Designing a nanobody against a Cyanidiaceae acetyltransferase

The target is a GNAT family acetyltransferase from the red algae Cyanidiaceae, or possibly one domain of it. The site is mainly helical, with an adjoining strand and loop. Every structure and binding outcome here comes from computation, and none has been measured.

Target sequence: MSKIIDQQSLMHLYNIMRLKQVKQIDLEQLEALYQQVGWCHRPRRKLHQLMKQSWLCLAIYHQDEGQKHQLIGFGRVVSDQTWNATIWDVVIHPDYQRQGLGKYLVYQMIRLVKRQDIRHITLFAESRALSFYQHLGFEIYAKGMFWFG

Starting nanobody: QVQLVESGGGLVQPGGSLRLSCAASGFTEVPFYMAWFRQAPGKEREGVSWLDVLGGDTTYVDSVKDRFTISRHNANNTVYLQMNMLKPEDTAIYYCAAASSYSERGGPSDFNYWGQGTQVTVSS

Residues are numbered sequentially along each chain, not by an antibody scheme. All substitutions are in the nanobody, and each mutant is built on and compared with the current lead, initially the starting sequence.

1. Problem: The starting nanobody has no reliably modelled position on the target, so Ser101 in CDR3 has no assignable contacts. What does Ser101Asp do? Solution: Predicted affinity is higher, and this mutant becomes the current lead. Asp101 forms a salt bridge with target Lys103 and both hydrogen-bonds to and rests against Tyr107. Pairing these opposite charges probably helps anchor the loop.

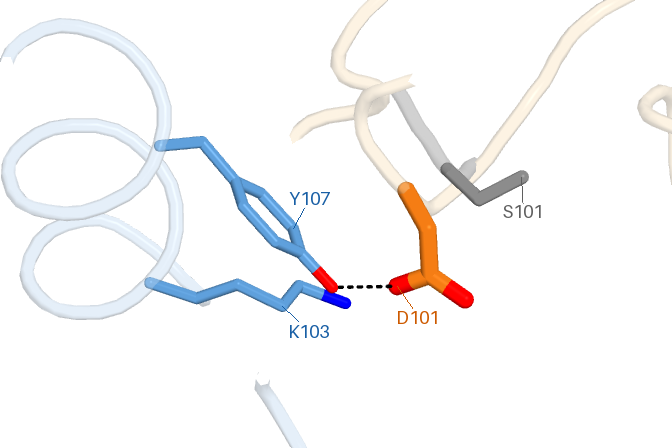
Ser101Asp beside target Lys103 and Tyr107, with the old side chain gray, the new one orange and target residues blue. In every panel, a dashed line is a polar contact in that particular model; the text goes by what most predictions agree on, which may be fewer bonds.

2. Problem: In CDR1, Gly26 grazes target Met11, while Phe32 lies against Tyr104, Tyr107 and Gln108. How do Gly26Asn and Phe32Trp fare together? Solution: Predicted affinity is far lower, and the complex can no longer be modelled reliably. Tryptophan may be too bulky here, but either substitution could be responsible.

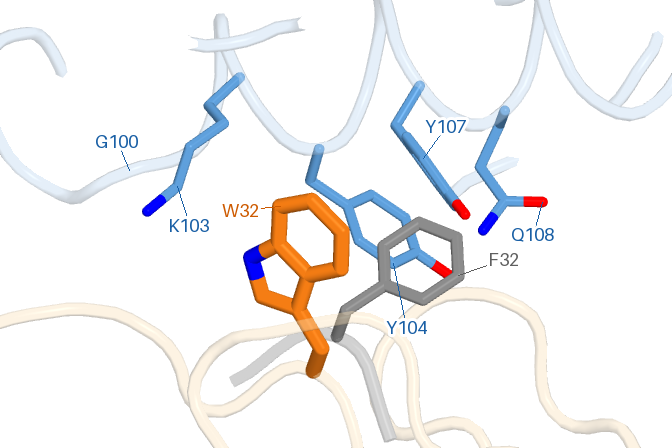
Phe32Trp with target Lys103, Tyr104, Tyr107 and Gln108.

3. Problem: Asp52 in CDR2 hydrogen-bonds to target Tyr104 and Gln108 and pairs with Arg111. What follows from Asp52Ser, combined with Gly26Ser near target Met11? Solution: The pair gives much lower predicted affinity and no dependable placement. Both mutants that replace Gly26 lose ground, hinting that its flexibility matters, but neither isolates it.

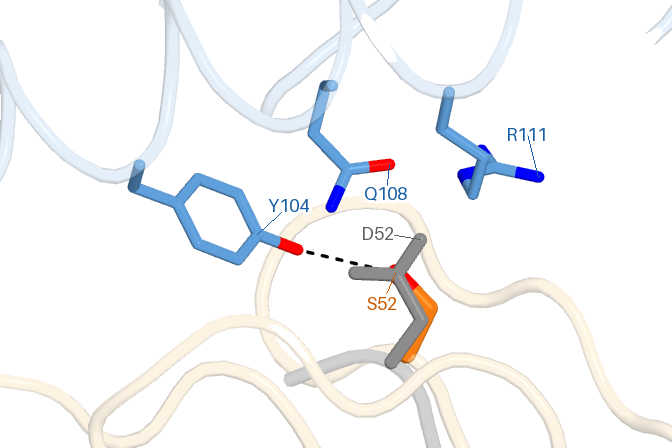
Asp52Ser with target Tyr104, Gln108 and Arg111.

4. Problem: In CDR1, Glu29 lies along target Gln99 and Gly100 and forms a salt bridge with Lys103; Pro31 rests on Tyr14. What about Glu29Asp with Pro31Ala? Solution: Predicted affinity is lower, and the binding geometry becomes uncertain. The shorter acid may reach the lysine poorly, or alanine may loosen the loop.

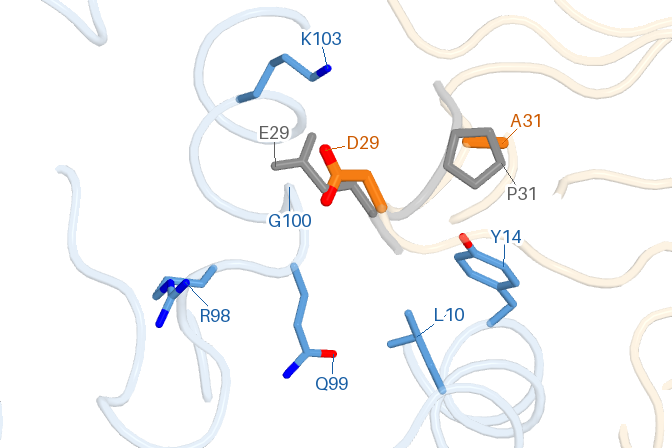
Glu29Asp and Pro31Ala with target Tyr14, Gln99, Gly100 and Lys103.

5. Problem: Gly55 in CDR2 hydrogen-bonds through its backbone to target Tyr104. What is the effect of Gly55Glu? Solution: This mutant has lower predicted affinity and no settled orientation. One possibility is that a further acid near the nanobody's Asp52 and Asp57 crowds too much negative charge into this version of the loop.

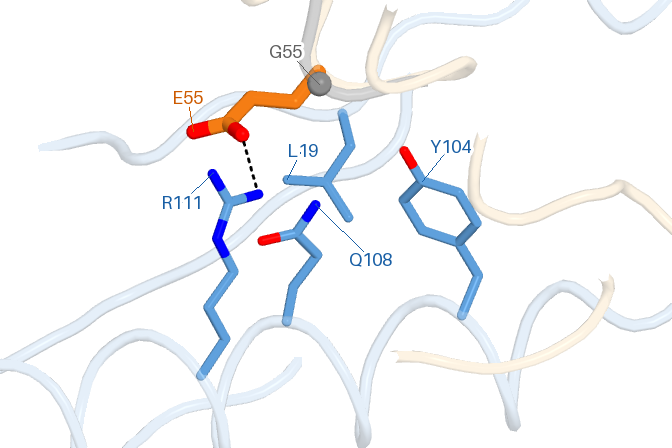
Gly55Glu with target Leu19, Tyr104, Gln108 and Arg111.

6. Problem: Phe32 sets its ring against target Tyr104, Tyr107 and Gln108. How does Phe32Asn compare? Solution: Predicted affinity is far lower, with no trustworthy model of the complex. This single substitution shows that the position matters: a small polar amide probably cannot replace a broad nonpolar ring between tyrosines.

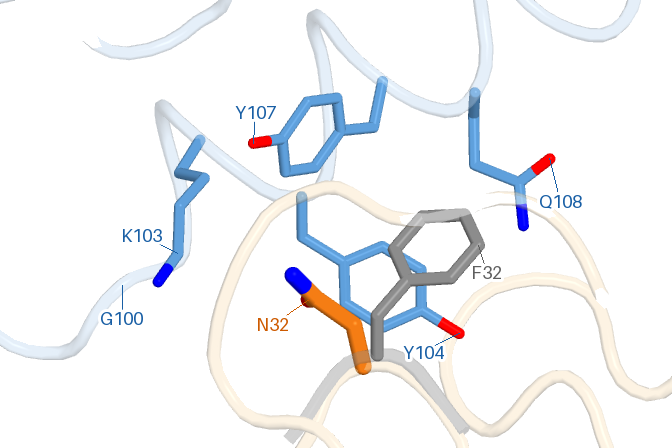
Phe32Asn, laid onto the earlier design's pose, with target Tyr104, Tyr107 and Gln108.

7. Problem: Gly55 contributes a backbone hydrogen bond to target Tyr104. What happens with Gly55Asp? Solution: Predicted affinity comes out lower. Asp55 only brushes target Leu19, Tyr104, Gln108 and Arg111, and the hydrogen bond is gone. The loop apparently takes on extra charge without a firm contact in return.

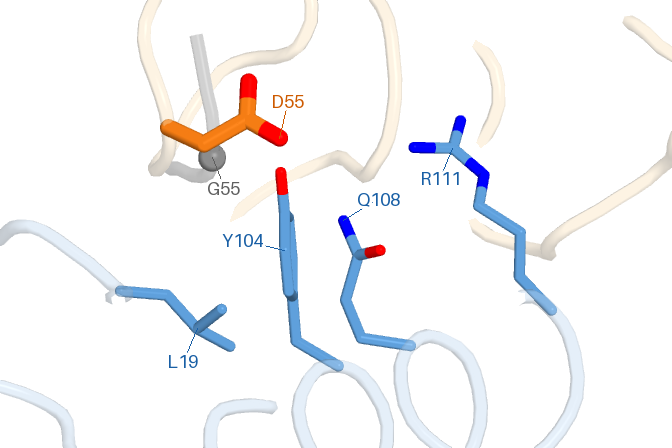
Gly55Asp with target Leu19, Tyr104, Gln108 and Arg111.

8. Problem: Phe32 and Gly55 both contact target Tyr104, by ring and backbone respectively. How do Phe32Tyr and Gly55Thr perform? Solution: Together they give far lower predicted affinity, and the nanobody cannot be placed reliably. The added hydroxyl may fit poorly, or branched threonine may strain CDR2.

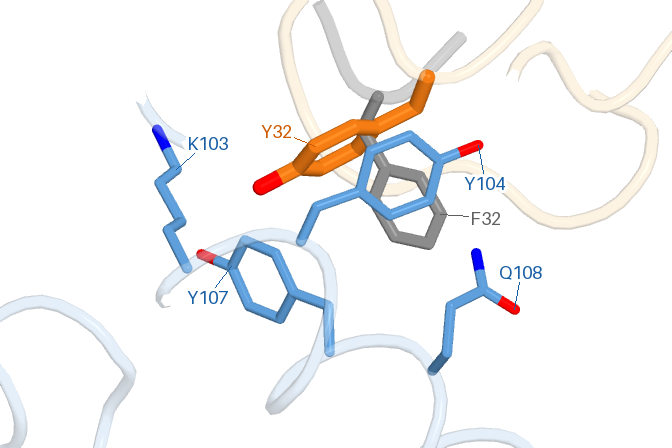
Phe32Tyr with target Lys103, Tyr104, Tyr107 and Gln108.

9. Problem: Asp57 in CDR2 forms salt bridges with target Arg111 and Arg115, and Phe32 meets Tyr104, Tyr107 and Gln108. What results from Phe32Val with Asp57Tyr? Solution: Predicted affinity is much lower, and no clear binding mode emerges. Both the smaller nonpolar surface and the missing charge are plausible causes.

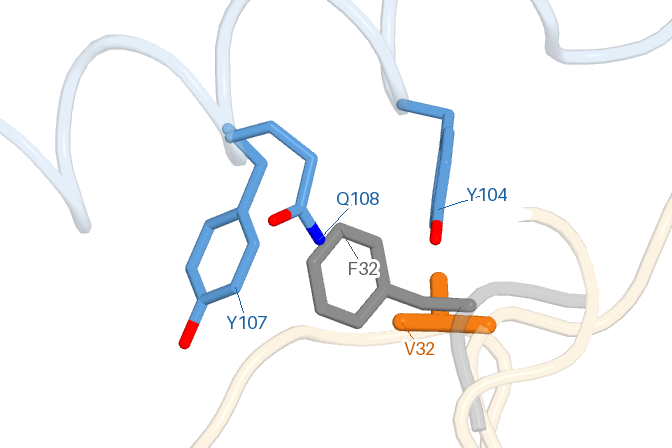
Phe32Val with target Tyr104, Tyr107 and Gln108.

10. Problem: Tyr102 in CDR3 leans on target Tyr107 and Arg111. What does Tyr102Ile change? Solution: Far lower predicted affinity results, along with an uncertain placement. Hydrophobicity alone seems insufficient; a flat aromatic ring probably suits the neighbouring tyrosine and arginine better than a branched chain.

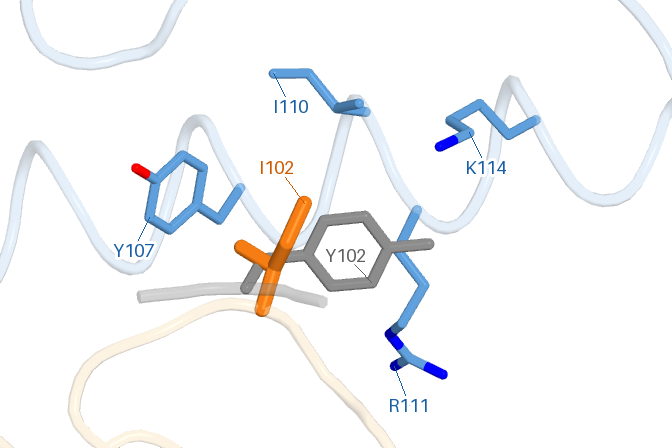
Tyr102Ile with target Tyr107, Ile110, Arg111 and Lys114.

11. Problem: Asp52 has hydrogen bonds to target Tyr104 and Gln108 and a salt bridge to Arg111. How does Asp52Thr fare? Solution: Predicted affinity is far higher, making this the current lead. Thr52 simply nestles against target Arg111. The nanobody's Asp57 gains a hydrogen bond to target Gln108 and packing with Arg111, and its framework Arg72 hydrogen-bonds to target Asn15. Removing a partly buried charge may let the interface settle. The serine in mutant 3 also removed it, but lacked threonine's methyl group and came with Gly26Ser.

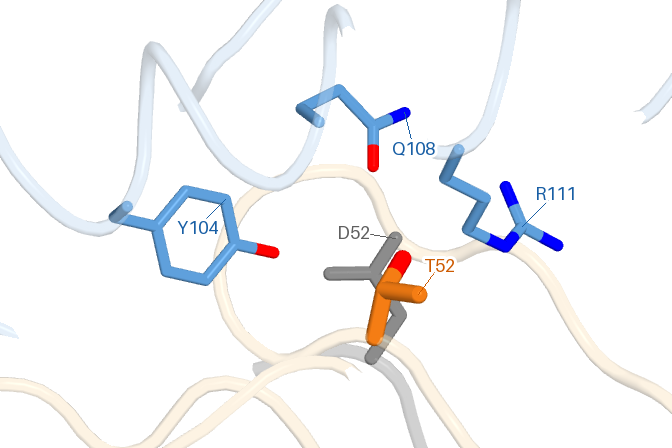
Asp52Thr with target Tyr104, Gln108 and Arg111.

12. Problem: Gly55 retains its backbone bond to target Tyr104, while Gly106 in CDR3 has no persistent target contact. What do Gly55Glu and Gly106Leu do? Solution: Predicted affinity is higher, and both pass into the current lead. Glu55 lies against target Leu19, Tyr104 and Gln108, hydrogen-bonding to the last two. The nanobody's Asp57 gives up its newly gained contacts, and Leu106 makes no lasting ones. Unlike in mutant 5, Asp52 is absent, which may make glutamate acceptable, though an indirect contribution from Leu106 cannot be excluded.

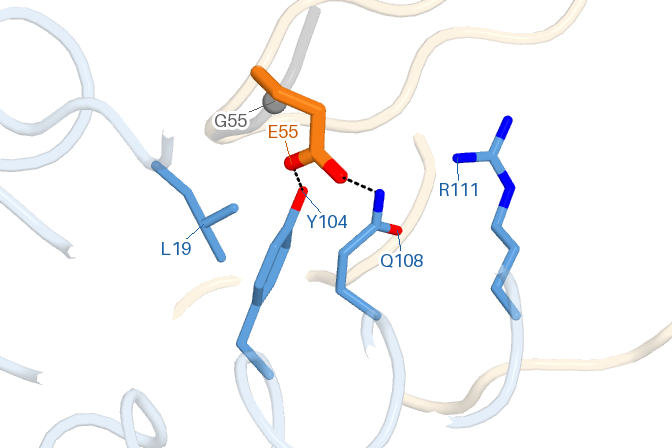
Gly55Glu with target Leu19, Tyr104, Gln108 and Arg111.

13. Problem: Asp57 pairs with target Arg111, and Tyr102 covers Tyr107, Ile110 and Arg111. What comes of Asp57Ala with Tyr102Ser? Solution: Predicted affinity is much lower. Ala57 has no stable partner and Ser102 reaches only target Tyr107, although the nanobody's Val53 now meets target Tyr14. Losing two contacts to Arg111 probably hurts, but the substitutions' shares cannot be separated.

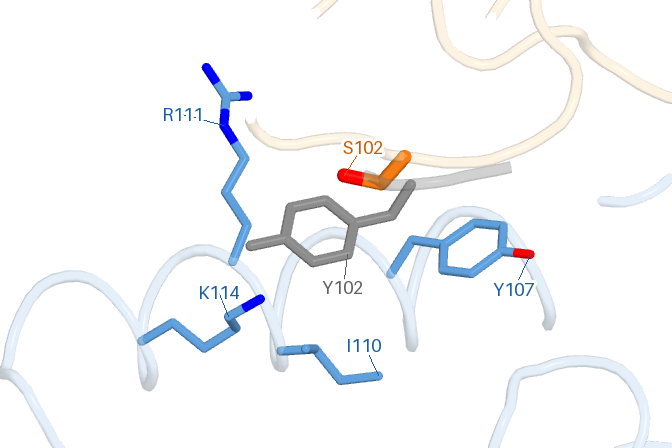
Tyr102Ser with target Tyr107, Ile110, Arg111 and Lys114.

14. Problem: In CDR3, Ser100 skims target Lys103 and Tyr107, and Glu104 forms a salt bridge with Lys114. What about Ser100Thr with Glu104Asp? Solution: Predicted affinity is essentially unchanged, so the current lead stays. Thr100 makes a backbone hydrogen bond to target Lys103, and Asp104 keeps the bridge. The nanobody's Val53 and Asn77 gain contact with target Tyr14, while its Glu29 leaves Gln99 and Gly100. These shifts may cancel.

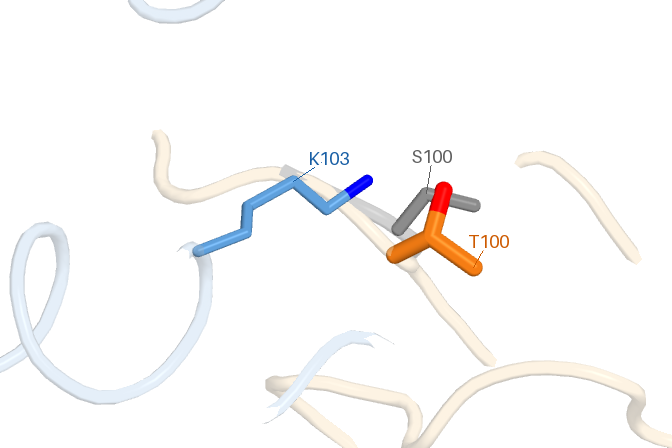
Ser100Thr with target Lys103.

15. Problem: The nanobody's Glu104 pairs with target Lys114. What does Glu104Asp do alone? Solution: Predicted affinity stays about level, and the substitution is not kept. The salt bridge survives, probably because the flexible lysine can meet either acid.

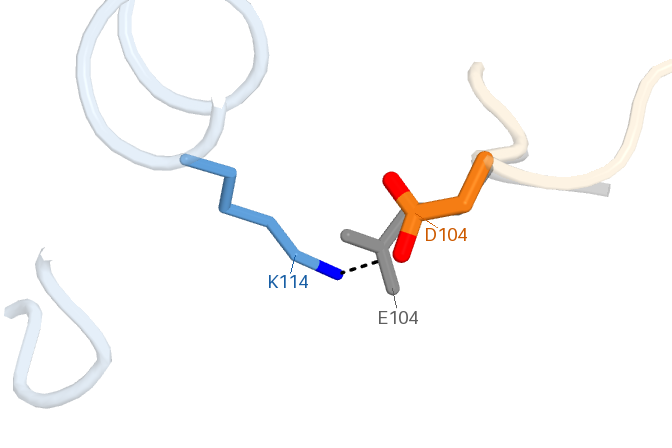
Glu104Asp with target Lys114.

16. Problem: Tyr33 in CDR1 makes only glancing contact with target Arg111. How does Tyr33Lys fare? Solution: Predicted affinity is far lower. Lys33 finds no steady partner, and the nanobody's Asp57 loses its bridge to target Arg111. Neighbouring Phe32 trades target Gln108 and Arg111 for Lys103. The new positive charge may repel the arginine, or the lost ring may have supported the loops.

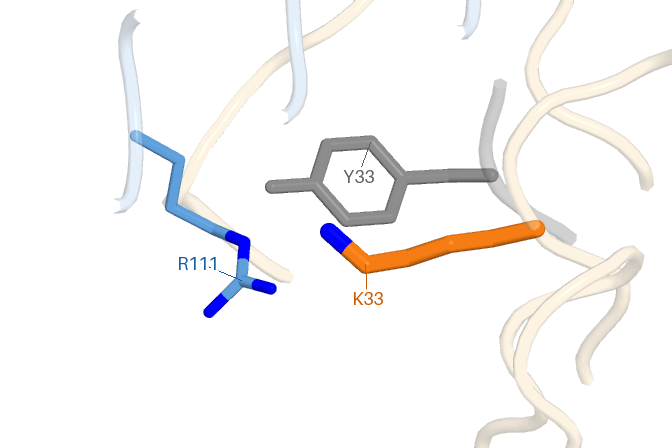
Tyr33Lys with target Arg111.

17. Problem: Glu29 contacts target Gln99, Gly100 and Lys103, while Val53 in CDR2 makes a backbone hydrogen bond to Tyr104. What follows from Glu29Ala with Val53Ser? Solution: The mutant has much lower predicted affinity and no reliable docking position. Alanine cannot form the salt bridge to target Lys103, a plausible cause, but serine could also unsettle CDR2.

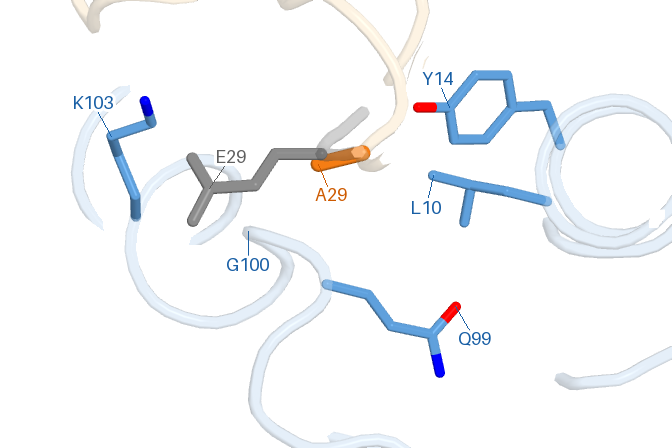
Glu29Ala, laid onto the earlier design's pose, with target Gln99, Gly100 and Lys103.

18. Problem: In CDR1, Phe27 rests on target Met11, and Pro31 lightly touches Tyr14 and Tyr104. How do Phe27Met and Pro31Phe compare? Solution: Predicted affinity hardly moves, and neither is retained. Met27 contacts target Met11 and Tyr14, while the backbone of Phe31 hydrogen-bonds to Tyr14. This edge of the site seems to tolerate different nonpolar shapes.

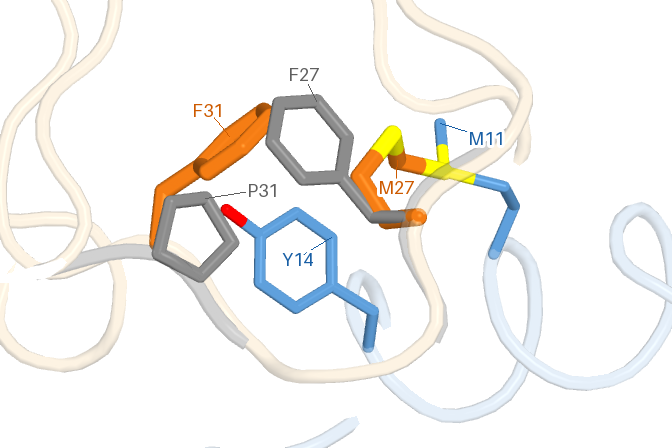
Phe27Met and Pro31Phe with target Met11 and Tyr14.

The best design overall is mutant 12, carrying Asp52Thr, Gly55Glu, Ser101Asp and Gly106Leu. Its predicted affinity is far higher than the starting nanobody's, and its interface is modelled with confidence.

Final nanobody: QVQLVESGGGLVQPGGSLRLSCAASGFTEVPFYMAWFRQAPGKEREGVSWLTVLEGDTTYVDSVKDRFTISRHNANNTVYLQMNMLKPEDTAIYYCAAASDYSERLGPSDFNYWGQGTQVTVSS

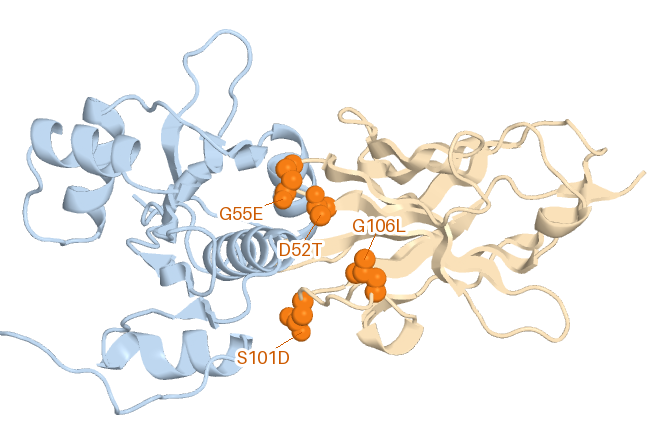
The final complex, with the target pale blue, the nanobody pale orange and side chains that differ from the start as orange spheres.

The predictions favor a binder that meets the target's Tyr104, Tyr107 and Arg111 with aromatic rings and its basic residues with well-placed acids. On the nanobody, that means keeping Phe32, Tyr102 and Tyr33, with Glu29 and Asp101 facing target Lys103, Asp57 facing Arg111, and either acid at position 104 facing Lys114. Position 52 does best with threonine, and Glu55 is favored only alongside Thr52 and Leu106. The nanobody's Val30 and Leu54 add nonpolar and backbone contacts around target Tyr14 and Leu19 respectively, though neither was varied.

The predictions argue against asparagine at nanobody position 32, isoleucine at 102, lysine at 33, and an acid at 55 while Asp52 remains. Replacing Gly26, Glu29, Val53 or Asp57 also looks risky, though each was changed only alongside another substitution.